# Mutating a minibinder against a DUF4920 domain-containing protein

The target is a DUF4920 domain-containing protein from Bacteroidota.

Target sequence: MKKFLSIAVFALSGLAFQAQAQHKHTEESKATPSAVKGQVYGEDIEEKNTVKGKDFDRQLKGENPVRMQVKGTVTGVCKARGCWATVDIGDGKELFVKMKDYGFFLPMDAKGKQVLLSGDAFVETHSVDDLREKARSQKKSEAEVEKITNPEDELRFTAHGITILN

Starting binder: SEEELAEIAKQFNPEELEELMEIVLDQIQILNEILKGNIGSEDRKDIKDTVKKLIRTIDIISAEYRKQIQ

Predicted complex (target, then binder):
């Protein structure tokens, strides 16, 4: 494990070199605040014209981002610092949410909370080849992989700000 | 290259990818805090360029991580 991780750091050396050159003024990272009612992550934006699940798709322009505000319930948070989340917005729809430029994160206790998302919504289309590669990464059989014959659309959101509502 | 990074990332398990992601995210956070301070314009440009490269790095690593844990 440690030897393999060291090889990975070496393979990233161009990026690690640049990061190390910037470490001269480093400060220790601060912990992400708990997800209590009213807590804001990122931009604090007044709620205006929030979109609900049944109206969400109508406002999308494919892969072109559309600025909007959406309410939903956090269903999952990335274990590695909360750099992405999944949010149920109703009507059987779930958003894959990334924090803009990784400038802020959600804590794990945001899971189950209602949130106001402010940011950019778009659709990401996953090709058949991408979906098949994902299935192979998940150790699916070749027979299961071959059943994947159509691209899939994923509802995406780049969050500029997230507010805990409860 | 980004393609090479994506192929290298496939060689790691989810726990190793979490460690790599934490390292990169820590660096992004530290550099963003430095950018909030009063620094020279040349240093600001260099740090911003580094952050952009780190953002692309974490995008690639986190995409592989997500594929593996789904």
């Amino acid at each position: 494990m440690k030897k393999f991780l060291s090889i990975a750091v070496f393979a990233l050396s161009g990026l690690a070199f640049q990061a190390q050159a910037q470490h001269k003024h480093t400060e220790e990272s601060k912990a992400t605040p708990s997800a209590v009612k009213g807590q804001v992550y990122g931009e604090d934006i007044e709620e205006k014209n929030t979109v609900k699940g049944k109206d969400f798709d109508r406002q999308l322009k494919g892969e072109n981002p559309v600025r909007m505000q959406v309410k939903g319930t956090v269903t999952g948070v990335c274990k590695a610092r909360g750099c992405w989340a999944t949010v149920d917005i109703g009507d059987g729809k779930e958003l894959f949410v990334k924090m803009k430029d990784y400038g802020f994160f959600l804590p794990m206790d945001a899971k189950g909370k209602q949130v106001l998302l402010s940011g950019d919504a778009f659709v990401e289309t996953h090709s058949v080849d991408d979906l098949r590669e994902k299935a192979r990464s998940q150790k699916k059989s070749e027979a299961e992989v071959e059943k994947i014959t159509n691209p899939e659309d994923e509802l995406r959101f780049t969050a500029h700000g997230i507010t805990i509502l409860n | 290259s980004e393609e090479e990074l994506a192929e290298i990332a496939k060689q790691f398990n989810p726990e190793e990818l979490e460690e790599l992601m934490e390292i990169v995210l820590d660096q992004i956070q530290i550099l963003n805090e430095i950018l909030k301070g009063n620094i020279g314009s040349e240093d600001r440009k260099d740090i911003k360029d580094t952050v952009k490269k780190l953002i692309r790095t974490i995008d690639i690593i986190s995409a592989e991580y997500r594929k593996q844990i789904q």

All structures and effects on binding described here are computed predictions, not measurements.

## L31A

What happens when binder Leu31, in helix 2, becomes alanine?

Prediction: Predicted binding is essentially unchanged. Neither side chain has a lasting hold on the target, and the starting design is kept.

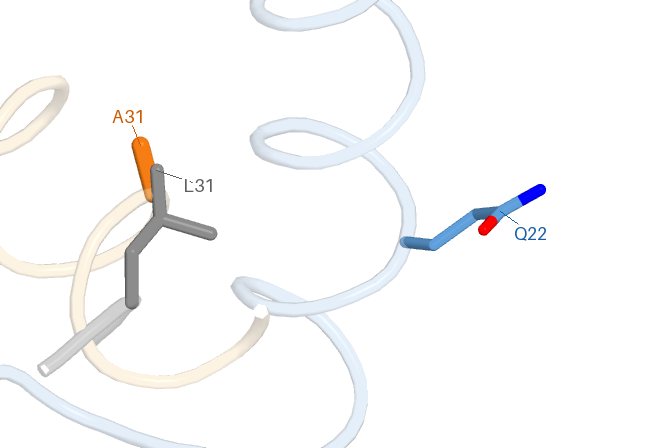
L31A near target Gln22, with the old side chain gray, the new one orange and the target blue. Each close-up shows one of several predicted models, with close polar atoms joined by dashes; the description keeps to bonds found in a majority of the models.

## I58M

How does methionine compare with binder Ile58 in helix 3?

Prediction: I58M is computed to be favorable and becomes the best design so far. Isoleucine rests against target Tyr102, while methionine also reaches target Cys83, taking over from binder Leu25. The binder repositions, and its Asp59 gains a backbone hydrogen bond to Tyr102. An unbranched, flexible side chain may ease this fit.

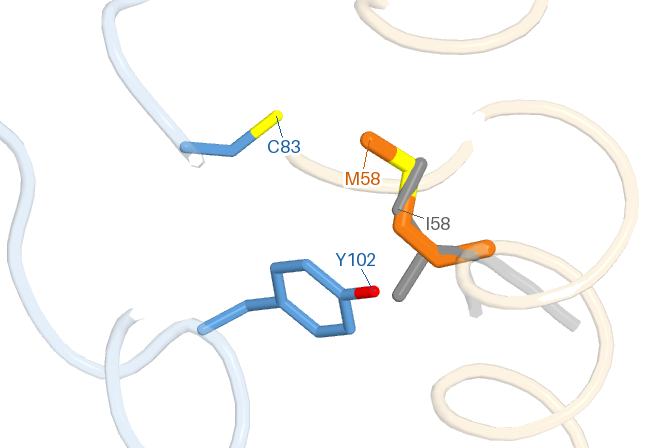
I58M with target Cys83 and Tyr102.

## E2D

Does shortening binder Glu2 in helix 1 matter?

Prediction: E2D is computed to be neutral and is not kept. Neither acid engages the target.

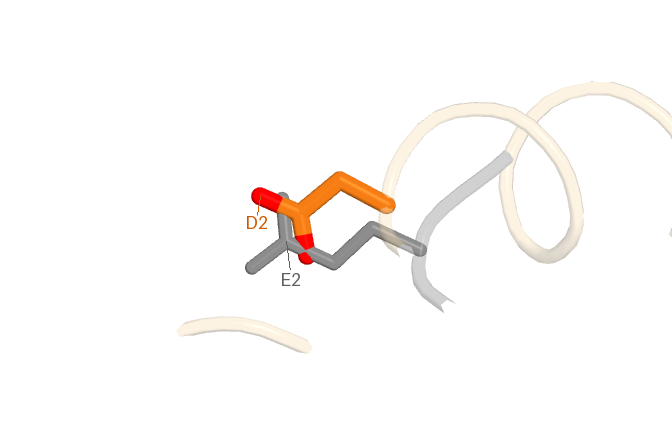
E2D, with no target residue nearby.

## I8V+T50I+Y65V

What do these mutations in helices 1 and 3 do together?

Prediction: They are predicted to destabilize the complex greatly and are dropped. Binder Val65 loses tyrosine's contact with target Trp84, as does neighboring Arg66, and hydrogen bonds to target Arg81 and Tyr102 disappear. Binder position 8 gives up a marginal contact, while 50 makes none. Losing the aromatic ring is a plausible cause, though it is not tested alone.

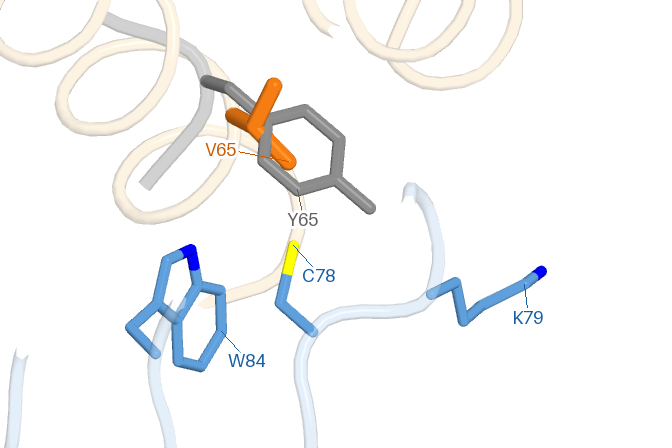
Y65V with target Cys78, Lys79 and Trp84.

## S1N+Q11D+M58N

How does the binder respond to these polar replacements?

Prediction: Predicted binding holds level, so Met58 stays. Binder Asn58 hydrogen-bonds to target Tyr102 and hands the target Cys83 contact back to binder Leu25, which may offset losing methionine. Binder positions 1 and 11 remain unengaged.

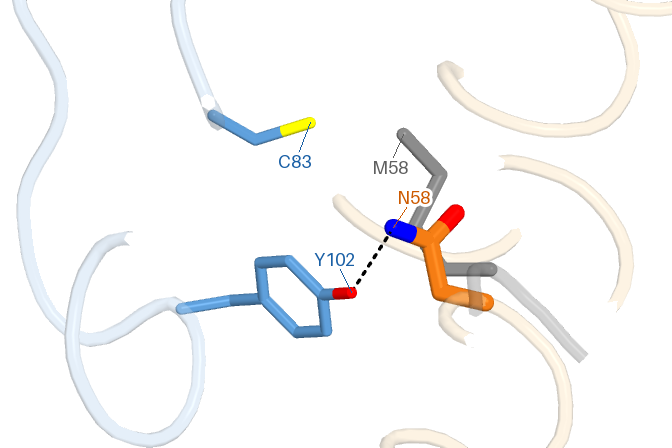
M58N with target Cys83 and Tyr102.

## F12W+K53L+K67Y

What follows from enlarging a loop aromatic and replacing two helix 3 lysines?

Prediction: The variant is computed to be neutral and is set aside. Binder Tyr67 lies against target Lys134, and binder Leu53 grazes target Ala8. However, binder Trp12 leaves target Leu5, and binder Asp59 loses its backbone hydrogen bond. Gains and losses may cancel.

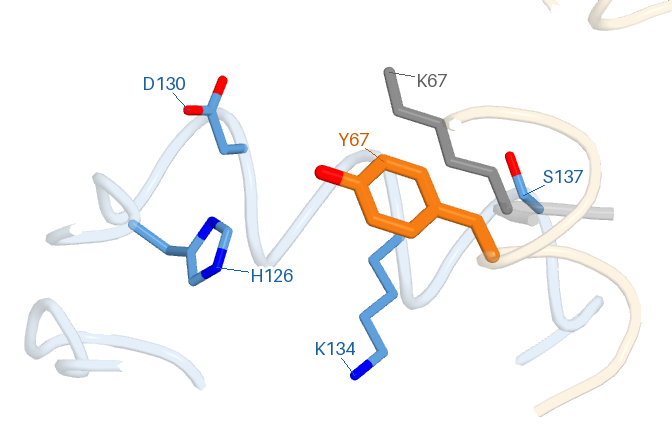
K67Y with target His126, Asp130, Lys134 and Ser137.

## I23G

What if binder Ile23 in helix 2 loses its side chain?

Prediction: Little changes in predicted binding, and I23G is not adopted. Neither residue holds the target, although binder Glu22 gains a backbone hydrogen bond to target Arg81.

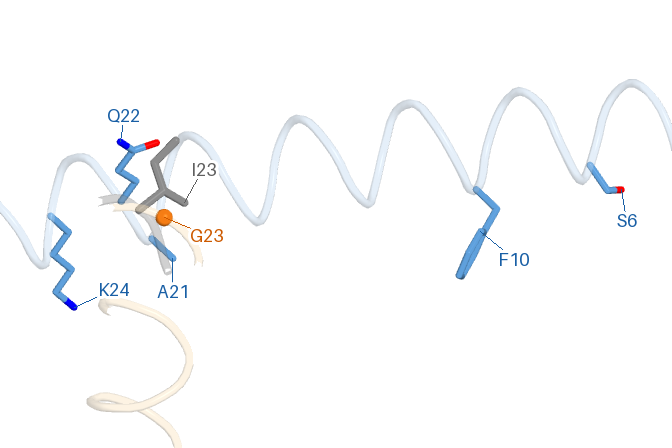
I23G with target Phe10, Ala21 and Gln22.

## Q11D

What does an acid at binder position 11, in helix 1, do alone?

Prediction: The computed effect is negligible, so Gln11 stays. Neither side chain has a steady partner, and a new contact between binder Gln27 and target Leu12 brings no evident benefit.

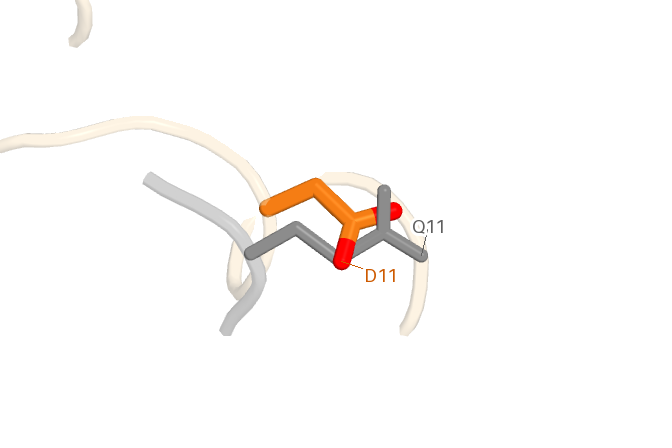
Q11D, with no target residue nearby.

## F12H+E18Q+Q29N

How do a loop histidine and two new amides in helix 2 fare?

Prediction: Predicted binding is about the same, and none is kept. Binder Gln18 trades a salt bridge with target Lys79 for a hydrogen bond to its backbone, and binder His12 meets target Lys3. Binder Asn29 and Glu22 both let go of target Arg81, suggesting those links are replaceable.

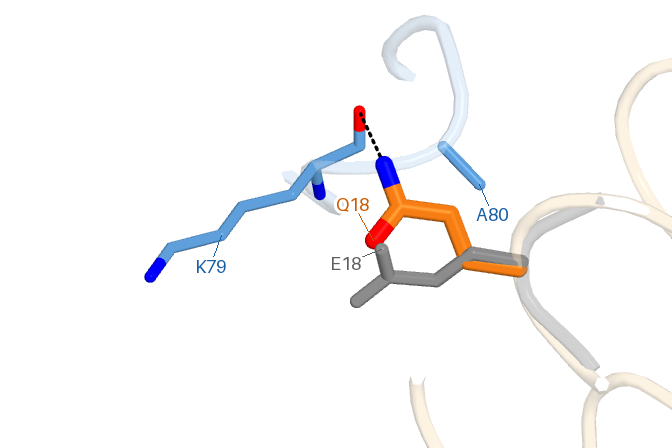
E18Q with target Lys79 and Ala80.

## I8L

Does swapping binder Ile8 for its isomer make a difference?

Prediction: I8L is computed to be neutral and is left behind. Helix 1 loses a glancing contact with target Leu12, and binder Glu22 loses its hydrogen bond to the target Arg81 backbone, apparently at little cost.

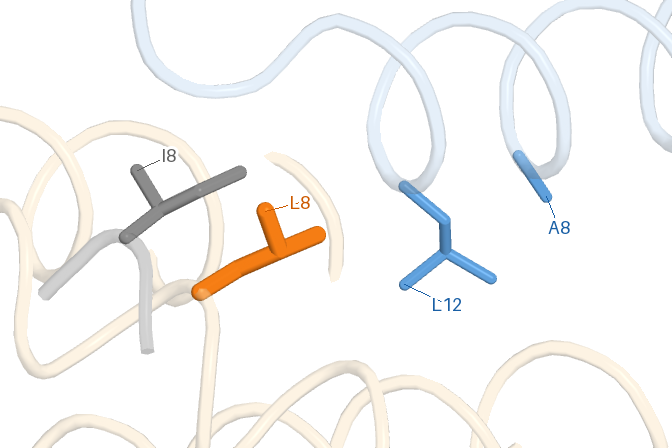
I8L with target Ala8 and Leu12.

## I8L+E22A+D26N

What if I8L comes with the removal of two helix 2 charges?

Prediction: Predicted binding is again unchanged, and the variant is not kept. Binder positions 22 and 26 both lose salt bridges to target Arg81. New contacts, from binder Leu25 to target Cys83 and binder Glu64 to target Ser137, may compensate.

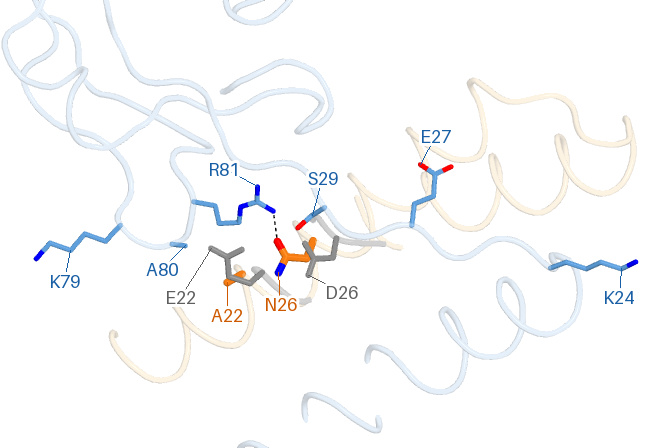
D26N and E22A with target Ser29, Ala80 and Arg81.

## M58Y+D59Q+Q70Y

What comes of these mutations in helix 3 and the binder's tail?

Prediction: The combination is computed to be strongly unfavorable and is discarded. Binder Gln59 still touches target Tyr102 but loses aspartate's hydrogen bonds to it and the salt bridge to target Lys98. Binder Tyr58 bonds to the target backbone at Arg81 and Cys83, while binder Tyr70 exchanges target Lys134 for Phe96. Losing the aspartate network may be responsible, but so may the added bulk.

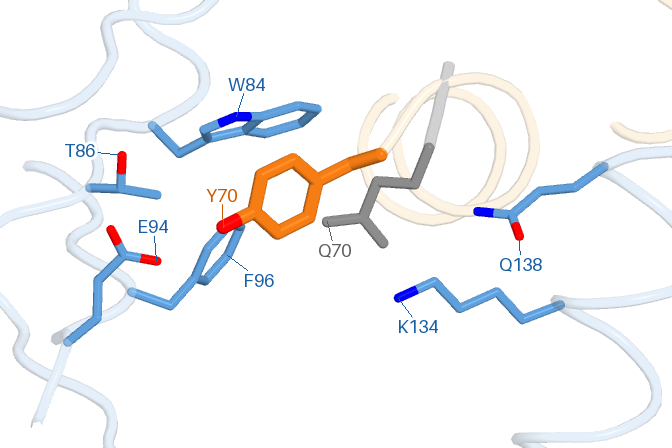
Q70Y with target Phe96, Lys134 and Gln138.

## E19D+L31F+K53N

How does this set in helices 2 and 3 affect the complex?

Prediction: Its predicted stability hardly moves, so the set is dropped. None of these binder positions engages the target before or after, though binder Arg66 slips off target Trp84.

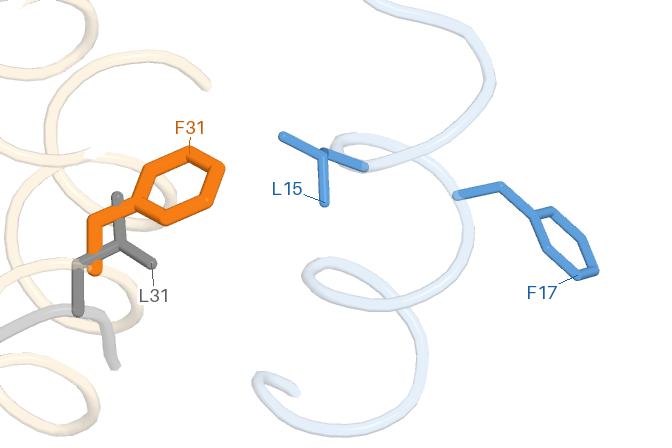
L31F with target Leu15 and Phe17.

## E18P

What does proline do at binder position 18?

Prediction: E18P is computed to be neutral and is not retained. The salt bridge to target Lys79 gives way to a faint contact with target Ala80. Sitting early in helix 2 may make proline tolerable.

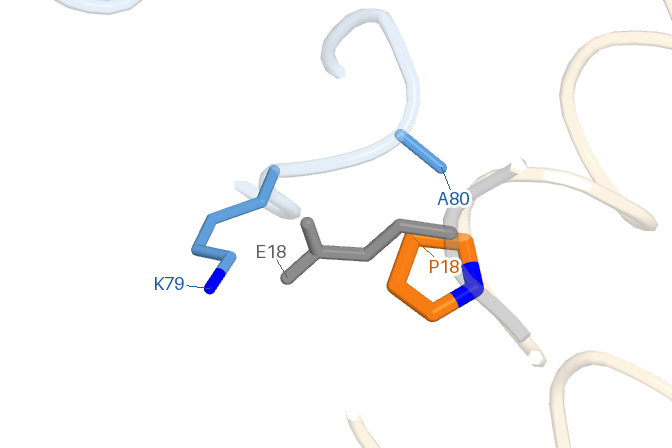
E18P with target Lys79 and Ala80.

## E18L+L20I+L25F

How do these hydrophobic replacements along helix 2 fare?

Prediction: Predicted binding is improved, and this variant becomes the best design so far. Binder Leu18 replaces the salt bridge with packing against target Lys79 and Ala80, and binder Ile20 moves from target Leu5 to Ile7. Binder Phe25 keeps leucine's contacts with target Arg81, Tyr102 and Phe105 and adds Gly82, whose lack of a side chain may leave room for a ring.

Elsewhere, binder Met21 takes over target Cys83 from binder Met58, binder Gln29 bonds to the target Tyr102 backbone, and binder Tyr65 reaches target Cys78. Broader nonpolar packing may explain the gain, but no single mutation can be credited.

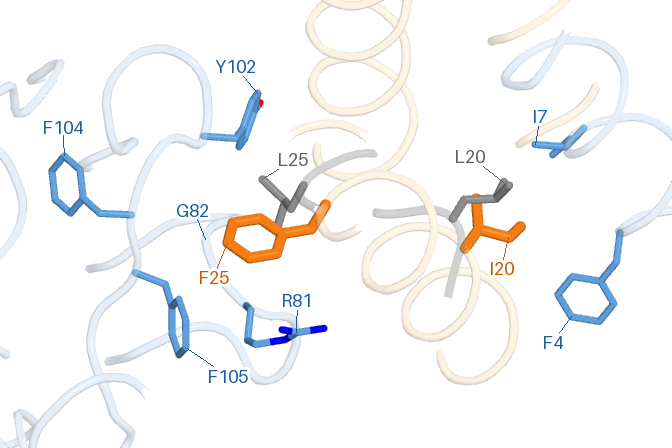
L25F and L20I with target Ile7, Arg81, Gly82, Tyr102 and Phe105.

## M58Q

What happens when binder Met58 now becomes glutamine?

Prediction: M58Q is predicted to destabilize the complex, so methionine stays. Both residues touch target Tyr102, but binder Met21 loses target Cys83, and binder Phe25 slides from target Gly82 toward Ala80 and Cys83. Since asparagine is tolerated in an earlier combination, this rearrangement may matter more than polarity itself.

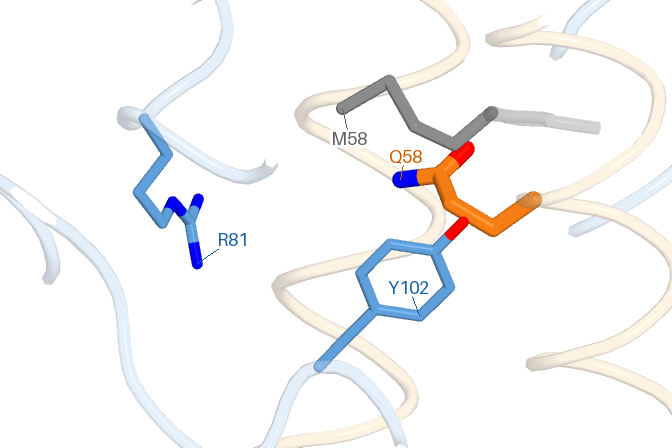
M58Q with target Arg81 and Tyr102.

## E2D

How does E2D behave alongside the new helix 2 residues?

Prediction: Predicted binding is unchanged, and binder Glu2 stays. The position still has no steady target partner.

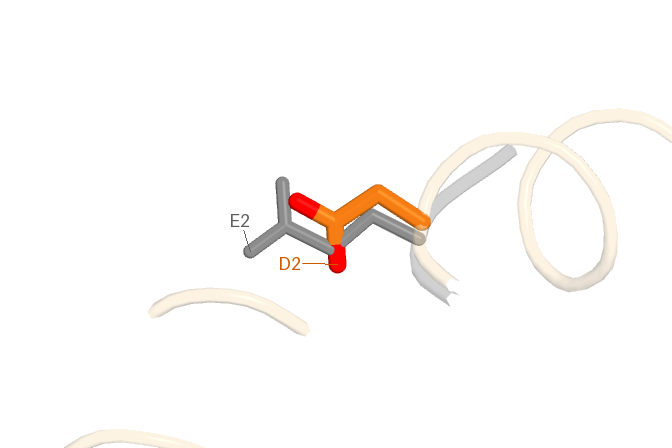
E2D, with no target residue close enough to show.

## E22D

What does a shorter acid do at binder position 22?

Prediction: E22D is computed to be neutral and is not adopted. Aspartate loses glutamate's packing against target Arg81 but still forms a salt bridge and a hydrogen bond with it.

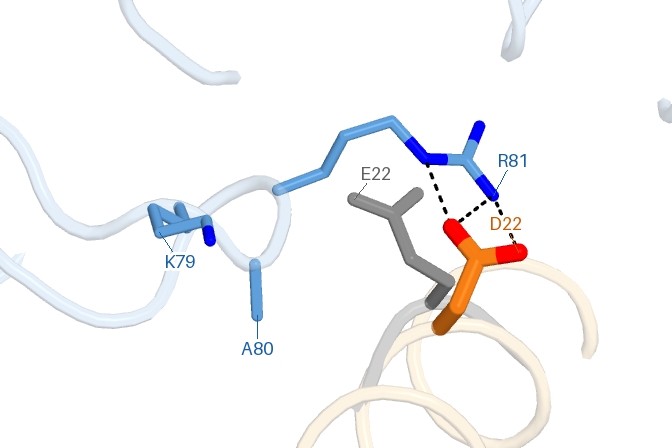
E22D with target Lys79, Ala80 and Arg81.

## What does this target want from a binder?

The best design overall carries E18L+L20I+L25F+I58M: SEEELAEIAKQFNPEELLEIMEIVFDQIQILNEILKGNIGSEDRKDIKDTVKKLIRTMDIISAEYRKQIQ

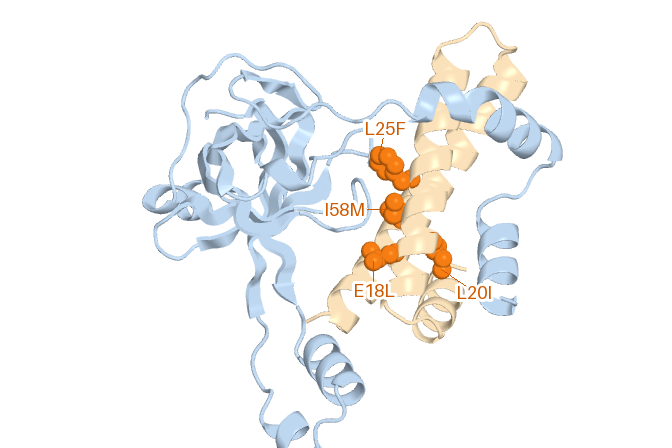
The final complex, with the target pale blue, the binder pale orange and the mutated side chains as orange spheres.

The predictions favor an interface carried by binder helices 2 and 3. On helix 2, they favor nonpolar Leu18 and Met21 with aromatic Phe25, together covering the target loop from Lys79 to Cys83 and reaching Tyr102 and Phe105. On helix 3, they favor flexible Met58 against target Tyr102. Combined mutations also suggest keeping an aromatic residue at binder position 65 for target Trp84, and aspartate at binder position 59 for target Lys98 and Tyr102.

Salt bridges to target Lys79 and Arg81 appear replaceable, and mutations outside the interface offer little. The changes to avoid are glutamine at binder position 58 and the combinations that strip away the binder's Tyr65 ring or Asp59 network, which reduce predicted binding most.